Editing a nanobody against a Sphingomonas LprI-like protein

The target is the lysozyme inhibitor LprI-like N-terminal domain-containing protein from Sphingomonas.

Target sequence, possibly a single domain: MDYRQCLCKVEKRADAEMVSQWRLTLAGLRKEDAENRREKANKPILVAGLLDSQRAWLKYRDAECNMVSSQAAGGTGYGELGAECSITLTRHRTEILRRRVDGLVRYLR

Starting nanobody, numbered sequentially along the chain: QVQLVETGGGLVQPGGSLRLSCTASGFDFDLFRMTWYRQAPGKQRELVAVISSSGSSANYTDSVRGRFTISRDNTKNMVYLQMNSLKPEDTAVYYCNVFYLDSWGQGTQVTVSS

Here is the predicted structure of the unmutated complex.
Amino acid sequence: MDYRQCLCKVEKRADAEMVSQWRLTLAGLRKEDAENRREKANKPILVAGLLDSQRAWLKYRDAECNMVSSQAAGGTGYGELGAECSITLTRHRTEILRRRVDGLVRYLR
Amino acid sequence: QVQLVETGGGLVQPGGSLRLSCTASGFDFDLFRMTWYRQAPGKQRELVAVISSSGSSANYTDSVRGRFTISRDNTKNMVYLQMNSLKPEDTAVYYCNVFYLDSWGQGTQVTVSS
């Protein structure tokens, strides 16, 4: 297996892990939104903010990793540094998404 | 559940063009990278093209670069593959998929023959 094939598999796995965490995070914030509705709290809808954040982050990842690829590989396509950029940013995003629901545990006493 | 339906395949002469379409449903389409793969008889399925979730960037396998164009319309949940300058070696069943998934629909047959 050459390095590019290995990077492709790692990049696919990073995306899959992010999507798995995304589903957990979305479910957690849907539950919090429902609790806020029951308590008639005057708070913003958390799921709407989460979606806005994810869409903005996806655009950021694309732009940043395209820039990395262009500087390193002469700008003709997705290079190895572009794939490494995507893996790194995606793993970091997965951690951010996870932390959004880790805070819900602190509400329990 | 994710549903992906490929259309637009057919028989075409070398040098001709086809446009493949993929209709997606069952998920938040604009949050996922999309792909086209192809599988020729007796060969393993191979990645042809990848497009970012927004559609702002794309990448291609070397054998199709400059001839094929992947695109998407996030308002219609559609992915496209414009195939120009077709060659007999492009003959395959073409599949669209979400970048991280390994489950496949029926695909659409492209046959390039004189």
């Amino acid at each position: 297996m050459d390095y590019r094939q290995c990077l492709c598999k790692v990049e696919k796995r990073a995306d899959a892990e992010m999507v798995s965490q995304w589903r957990l995070t979305l479910a957690g914030l849907r539950k919090e939104d429902a609790e806020n509705r029951r308590e008639k709290a005057n708070k913003p809808i958390l799921v709407a903010g989460l979606l806005d954040s994810q869409r903005a982050w996806l655009k950021y990842r694309d732009a940043e990793c395209n820039m990395v690829s262009s500087q390193a590989a002469g700008g003709t396509g997705y290079g190895e540094l572009g794939a490494e950029c995507s893996i790194t940013l995606t793993r970091h995003r997965t951690e951010i998404l996870r932390r959004r629901v880790d805070g819900l545990v602190r509400y329990l006493r | 559940q994710v549903q992906l339906v490929e259309t637009g395949g057919g028989l075409v002469q070398p040098g001709g063009s086809l446009r493949l379409s993929c209709t997606a449903s069952g998920f938040d389409f604009d949050l996922f990278r999309m792909t086209w793969y192809r599988q020729a008889p007796g060969k393993q399925r191979e990645l042809v093209a990848v497009i970012s979730s927004s559609g702002s960037s794309a990448n291609y396998t070397d054998s199709v670069r400059g001839r094929f164009t992947i695109s998407r319309d996030n308002t219609k949940n559609m992915v496209y593959l414009q195939m120009n300058s077709l060659k007999p070696e492009d003959t395959a069943v073409y599949y669209c998929n979400v970048f991280y998934l390994d489950s496949w629909g029926q695909g659409t047959q492209v046959t390039v023959s004189s």

All structures and changes in binding here come from computation, not measurement.

1. What does Ser56Gly in the nanobody's CDR2 do? Result: it ranks about level with the starting design, which remains the reference, the best design so far and the base for the next edit. Ser56 only grazes the target's Asp62, and glycine makes no steady contact, so there seems to be little to lose.

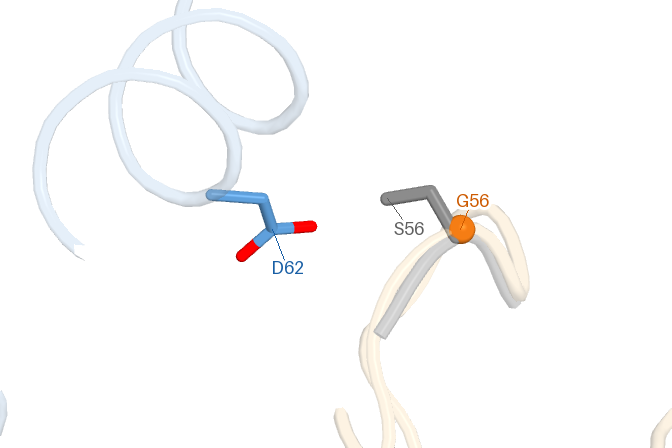
Ser56Gly near Asp62, with the old side chain gray, the new one orange and target residues blue. Throughout, dashed lines are the polar contacts of just the one model drawn; the discussion ignores those that don't recur across predictions.

2. How does Arg33Val/Phe99Tyr, in CDR1 and CDR3, fare? Result: it ranks far worse, and the reference stays. Arg33 forms salt bridges with the target's Glu11 and Asp15 and a hydrogen bond to Ser86, while Phe99 rests against Glu11, Lys12 and Asp15. The variant cannot be placed reliably on the target. Valine can make none of arginine's polar bonds, a plausible cause, though tyrosine's added hydroxyl may matter too.

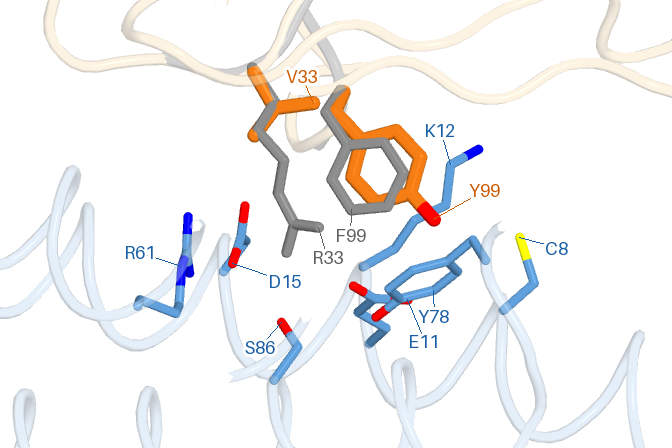
Arg33Val/Phe99Tyr laid onto the earlier pose, near target residues including Glu11, Lys12 and Asp15.

3. What happens with Tyr100Arg in CDR3? Result: predicted binding is much weaker, and the edit is dropped. Tyr100 lies on the target's Ala16 and Val19 and hydrogen-bonds to Arg23. With arginine, no convincing bound arrangement emerges. A flexible, positive side chain probably suits this small nonpolar patch poorly, especially beside another arginine.

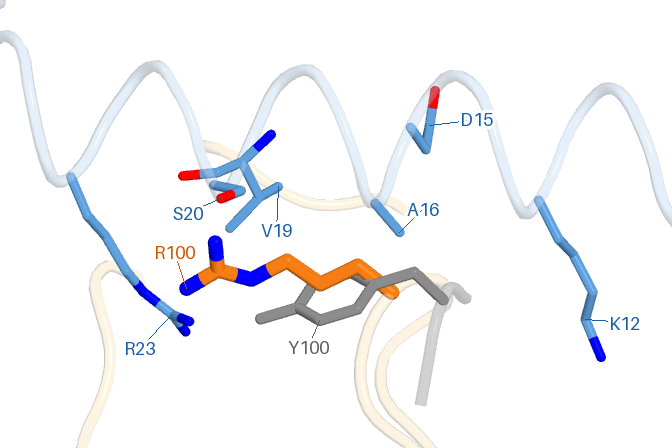
Tyr100Arg superimposed on the earlier pose, by the target's Ala16, Val19 and Arg23.

4. And Ser54Thr/Tyr100Leu, in CDR2 and CDR3? Result: the pair scores far below the reference and is set aside. Ser54 has only a glancing contact with the target's Asp62, so Tyr100 has more to lose. Leucine keeps nonpolar bulk but lacks a flat ring and any polar group. That may be the trouble, but the variant's placement is uncertain and threonine cannot be cleared.

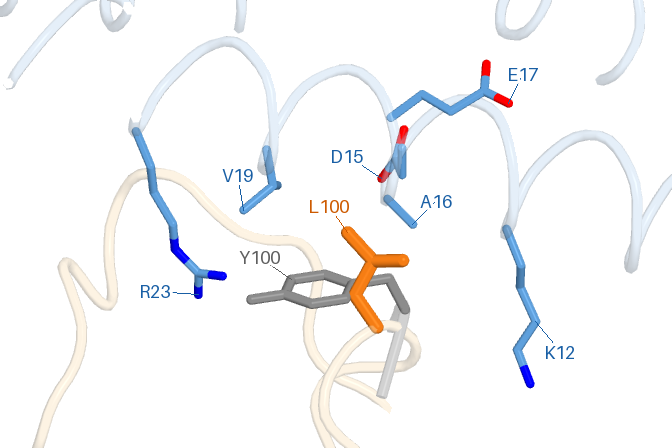
Tyr100Leu overlaid on the earlier pose, near the target's Asp15, Ala16, Val19 and Arg23.

5. What does Asp28Glu in CDR1 change? Result: it ranks better and becomes the reference. Asp28 has no steady partner, whereas glutamate, one carbon longer, just reaches the target's Trp22, Leu26 and Arg30. The nanobody's Tyr100 also gains packing against Asp15. Extending a negative charge toward a region with arginines may help, although the new contacts at 28 are faint.

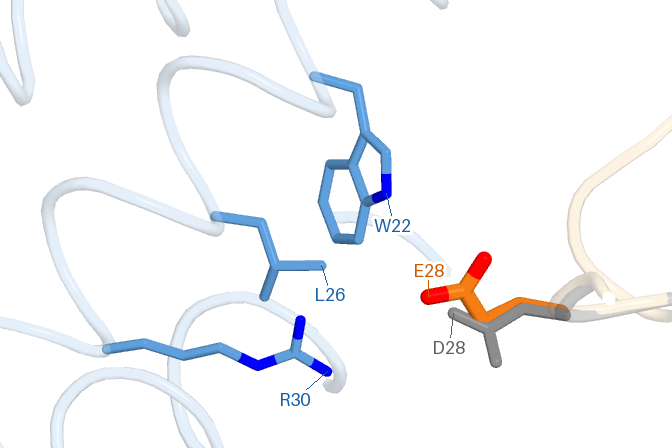
Asp28Glu beside the target's Trp22, Leu26 and Arg30.

6. How does Ser53Pro in CDR2 compare? Result: it is predicted to diminish binding, so serine stays. Ser53 brushes the target's Leu58 and Asp62, and proline packs more fully against Leu58. That added contact does not explain the loss. Proline restricts the backbone and removes its amide hydrogen, which may unsettle the loop.

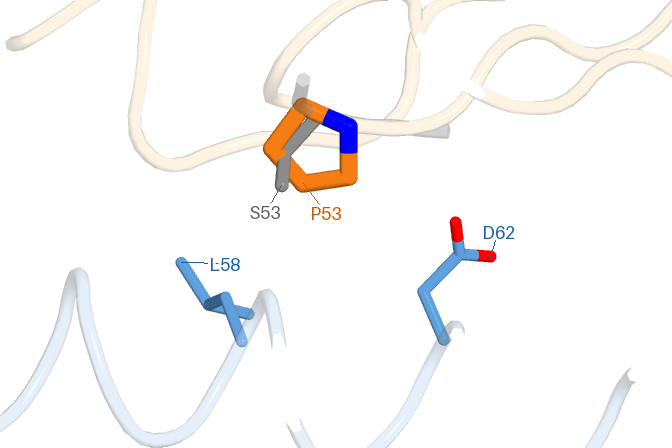
Ser53Pro with the target's Leu58 and Asp62.

7. What comes of Glu28Gly/Arg33Lys, both in CDR1? Result: the variant ranks far worse and is discarded. No dependable model of the complex is found. Glycine gives up the reach of Glu28. Lysine keeps the charge of Arg33 but lacks the broad guanidinium group that can engage the target's Glu11, Asp15 and Ser86 together. Charge alone may be insufficient at 33, though either edit could be responsible.

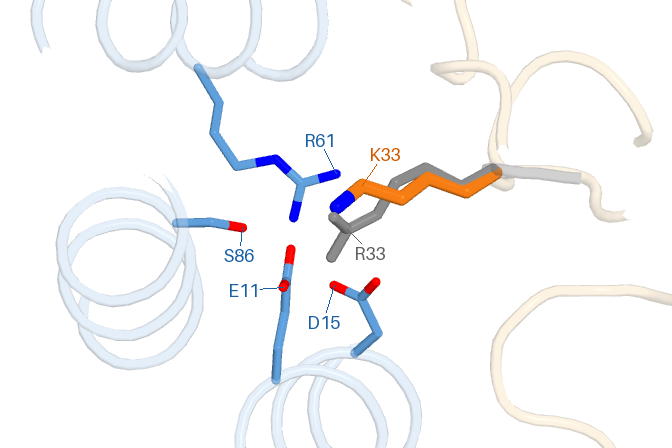
Arg33Lys among the target's Glu11, Asp15, Arg61 and Ser86.

8. What about Ser53Arg? Result: predicted binding is far weaker, leaving the reference unchanged. Arginine could in principle pair with the target's Asp62, which serine only skims, yet the nanobody no longer settles into a clear position. Taken with proline, this suggests that a small, unconstrained residue fits best beside the target's Leu58.

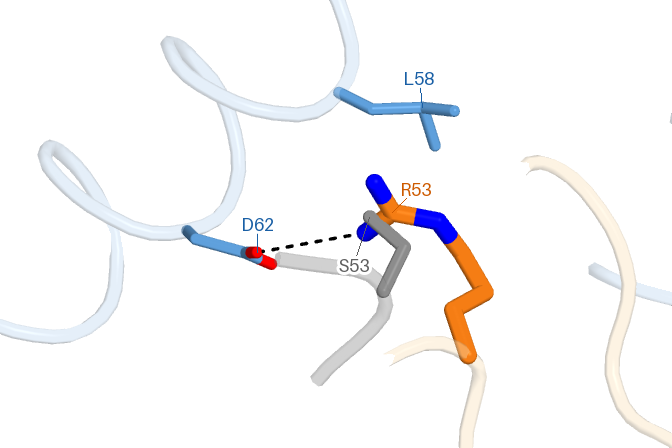
Ser53Arg next to the target's Leu58 and Asp62.

9. How does Leu31Gln/Phe99Leu, in CDR1 and CDR3, perform? Result: it scores far below the reference, and neither edit is kept. Leu31 nestles against the target's Trp22 and Leu58, a hydrophobic site where a polar amide is probably unwelcome. Leucine at 99 offers less surface than phenylalanine to the helix bearing Glu11, Lys12 and Asp15. Without a trustworthy bound structure, the two effects cannot be separated.

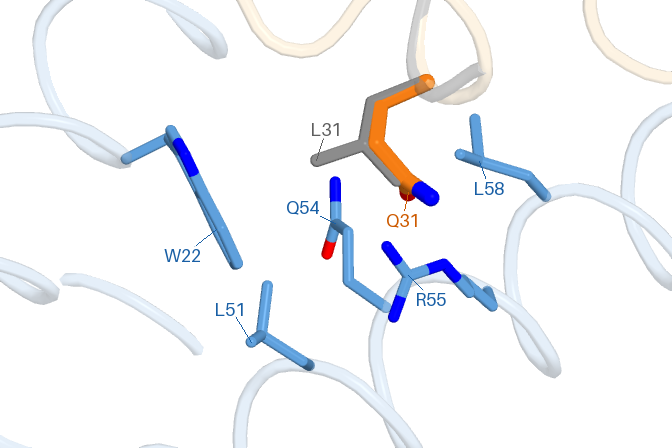
Leu31Gln laid onto the earlier pose, near the target's Trp22 and Leu58.

10. What is the effect of Asp30Gln/Phe99Arg, in the same loops? Result: the pair is predicted to diminish binding sharply and is dropped. Asp30 forms a salt bridge with the target's Arg55, which neutral glutamine cannot reproduce. Arginine at 99 might be drawn to Glu11 and Asp15, but it replaces a packing ring and brings positive charge near Lys12. The complex is too uncertain to show which matters more.

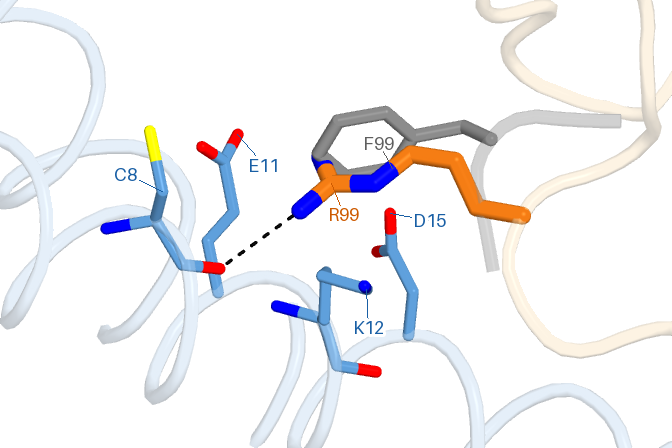
Phe99Arg by the target's Cys8, Glu11, Lys12 and Asp15.

11. And Asp30Gln/Leu101Tyr, again in CDR1 and CDR3? Result: this ranks far worse, so the reference holds. Once more there is no reliable placement. Leu101 hardly meets the target, just grazing Lys12. Losing the salt bridge to Arg55 is common to this step and the previous one, making it the likelier explanation, although the bulkier tyrosine could also interfere.

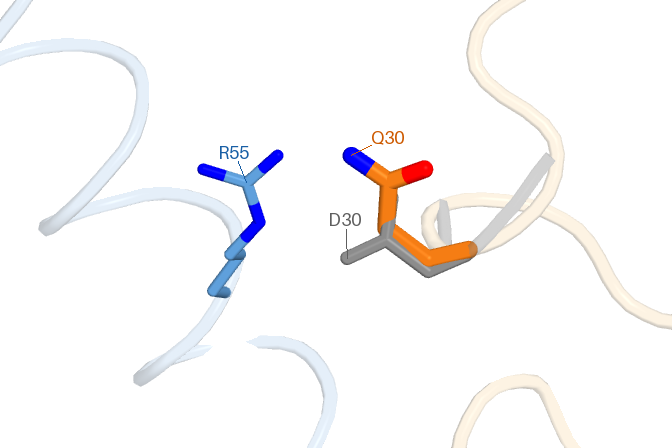
Asp30Gln superimposed on the earlier pose, beside the target's Arg55.

12. Where does Asp30Tyr/Arg33His in CDR1 land? Result: it scores far below the reference and is not carried forward. Tyrosine lacks the negative charge that pairs with the target's Arg55, and histidine is shorter than arginine and mostly neutral, a poor match for Glu11 and Asp15. Removing both charged anchors may be why no well-defined complex appears.

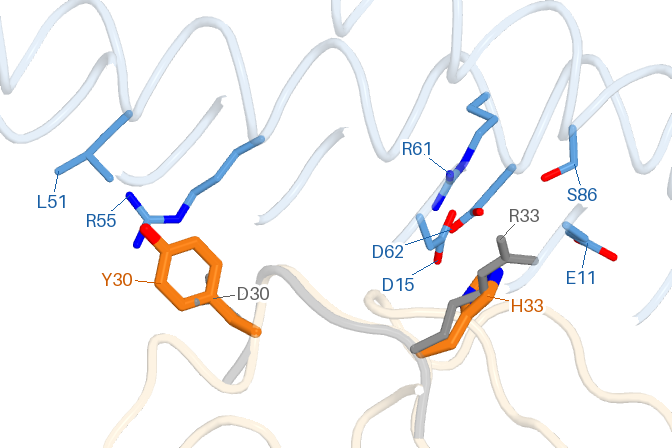
Asp30Tyr/Arg33His overlaid on the earlier pose, with target residues including Glu11, Asp15 and Arg55.

13. What does Phe32Ile/Tyr100His, in CDR1 and CDR3, do? Result: predicted binding is much stronger, and this becomes the reference. Isoleucine keeps phenylalanine's contact with the target's Val19. Histidine still covers Asp15, Ala16 and Val19 but gives up tyrosine's hydrogen bond to Arg23, which now forms a salt bridge with the nanobody's Glu28. The smaller side chains may free Arg23 for this new partner, though neither edit can be credited alone. Unlike arginine and leucine, histidine preserves a flat ring at 100.

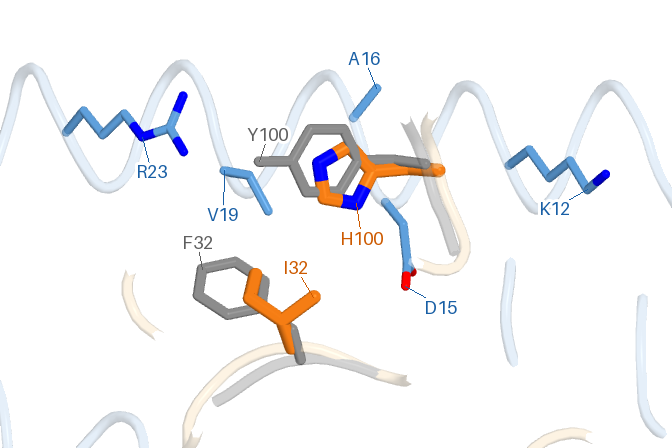
Phe32Ile/Tyr100His along the target's Lys12, Asp15, Ala16, Val19 and Arg23.

14. How does Ile32Phe/Ser52Gly, in CDR1 and CDR2, turn out? Result: it ranks worse, and both edits are dropped. The restored phenylalanine still packs on the target's Val19. Glycine loses Ser52's hydrogen bond to Asp62, and although the nanobody's Ser53 backbone picks one up, its Ser57 loses a bond to the target's Asn66. The disturbed polar network could account for the decline, as could a preference for isoleucine at 32.

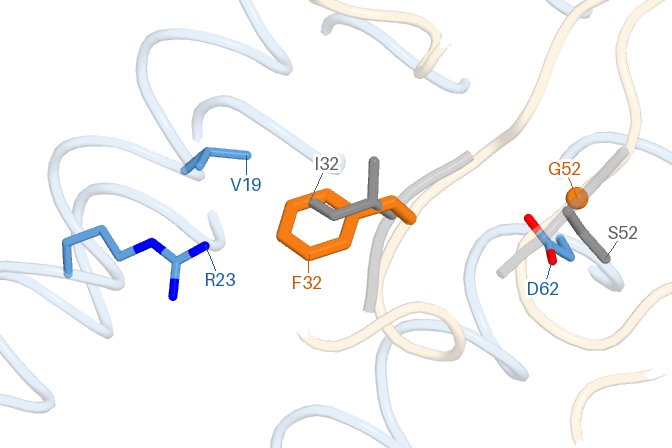
Ile32Phe/Ser52Gly with the target's Val19, Arg23 and Asp62.

15. What follows from Leu31Ile/Asn59His, in the same loops? Result: predicted binding is far weaker, and the reference is retained. Isoleucine still meets the target's Trp22 and Leu58. Histidine packs on the target's Tyr78 and hydrogen-bonds to its backbone, where Asn59 now makes only slight contact. However, Glu28 loses its salt bridge to Arg23. Isoleucine branches closer to the backbone than leucine and may shift CDR1, costing more than histidine adds.

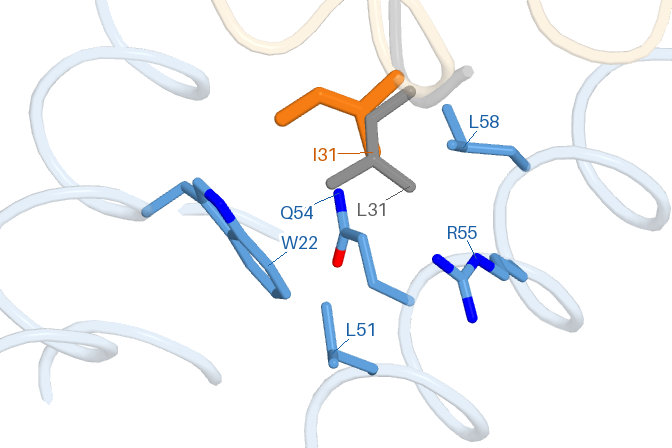
Leu31Ile among the target's Trp22, Leu51, Gln54, Arg55 and Leu58.

16. What about Leu31Ile/Ser54Asn? Result: the variant scores far below the reference and is discarded. Ser54 only brushes the target's Lys59, while Leu31 sits against Trp22 and Leu58, and the edited nanobody has no clear position on the target. A second large loss with Ile31 suggests that shape matters here as well as hydrophobicity, though isoleucine is never tested alone.

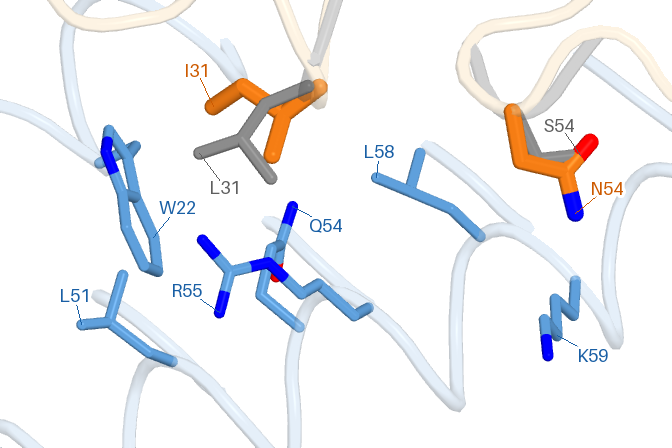
Leu31Ile/Ser54Asn near the target's Trp22, Leu58 and Lys59.

17. How does Asp30Glu/Ser56Gly, in CDR1 and CDR2, rank? Result: it ranks better and takes over as the reference. Glutamate preserves the salt bridge to the target's Arg55, and the neighbouring Leu31 gains packing against the target's Gln54. Glycine again gives up a faint contact with Asp62. Because Ser56Gly made little difference in step 1, albeit in an earlier design, the longer acid is the likelier contributor, perhaps by letting CDR1 sit more comfortably.

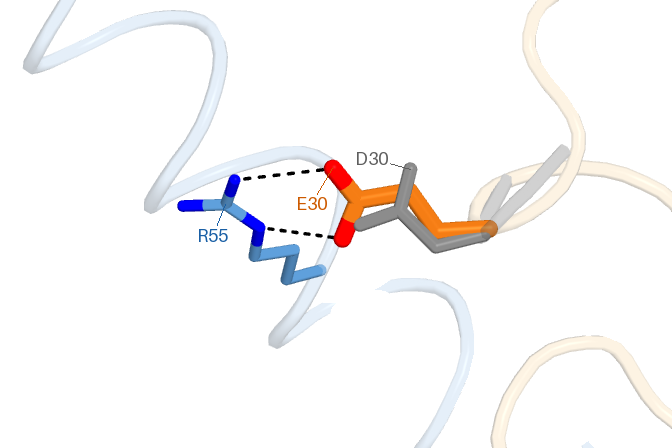
Asp30Glu beside the target's Arg55.

18. What does Phe27Leu/Leu31Phe in CDR1 bring? Result: it is predicted to diminish binding, so the reference stands. Phe31 adds the target's Leu51 and Arg55 to leucine's contacts with Trp22, Gln54 and Leu58, while Leu27 loses Phe27's light touch on Arg23. Elsewhere, Glu28 stops packing against Arg23 and His100 against Lys12. The larger ring may gain local contact by nudging the nanobody away from the other helix, though the edit at 27 could also contribute.

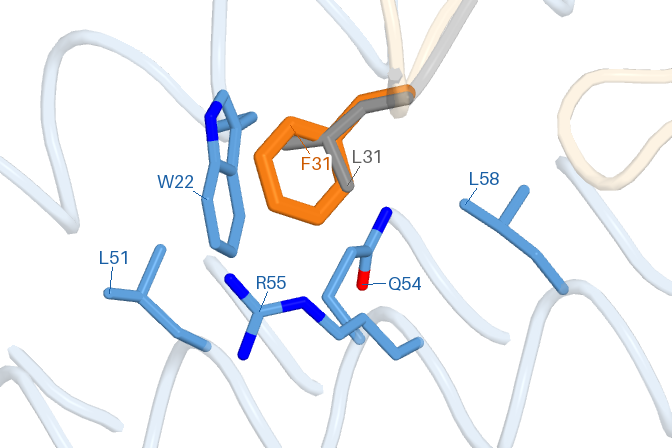
Leu31Phe amid the target's Trp22, Leu51, Gln54, Arg55 and Leu58.

The best design overall comes from step 17 and carries Asp28Glu/Asp30Glu/Phe32Ile/Ser56Gly/Tyr100His. It ranks far better than the start, and its interface is predicted with confidence.

Final sequence: QVQLVETGGGLVQPGGSLRLSCTASGFEFELIRMTWYRQAPGKQRELVAVISSSGGSANYTDSVRGRFTISRDNTKNMVYLQMNSLKPEDTAVYYCNVFHLDSWGQGTQVTVSS

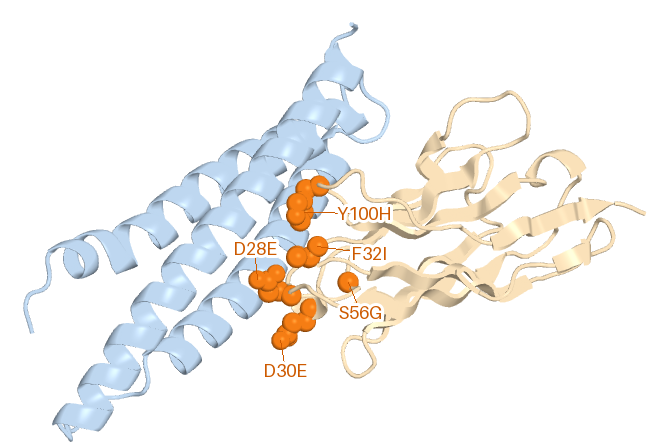
The final complex, with the target pale blue, the nanobody pale orange and side chains that differ from the start as orange spheres.

What does this target want from a binder? On its helical surface, the predictions favor complementary charges around modestly sized packing residues. Glutamates at nanobody positions 28 and 30 pair with the target's Arg23 and Arg55. Arginine at 33 engages Glu11, Asp15 and Ser86, despite lying near the target's like-charged Arg61.

For packing, they favor leucine at 31 against the target's Trp22, Gln54 and Leu58, and isoleucine at 32 against Val19. In CDR3, flat rings are preferred: Phe99 over the target's Glu11, Lys12 and Asp15, and His100 over Lys12, Asp15, Ala16 and Val19. Hydrogen bonds complete the interface, from the nanobody's Ser52 to Asp62, Ser57 to Asn66 and framework Tyr37 to Lys12.

The predictions argue against proline or arginine at 53 and arginine at 100. Less directly, because these edits came in pairs, they discourage removing the negative charge at 30 or replacing Leu31, Arg33 or Phe99, even with close chemical relatives. Extra contact at one position is no assurance of stronger predicted binding, particularly when contacts elsewhere are lost.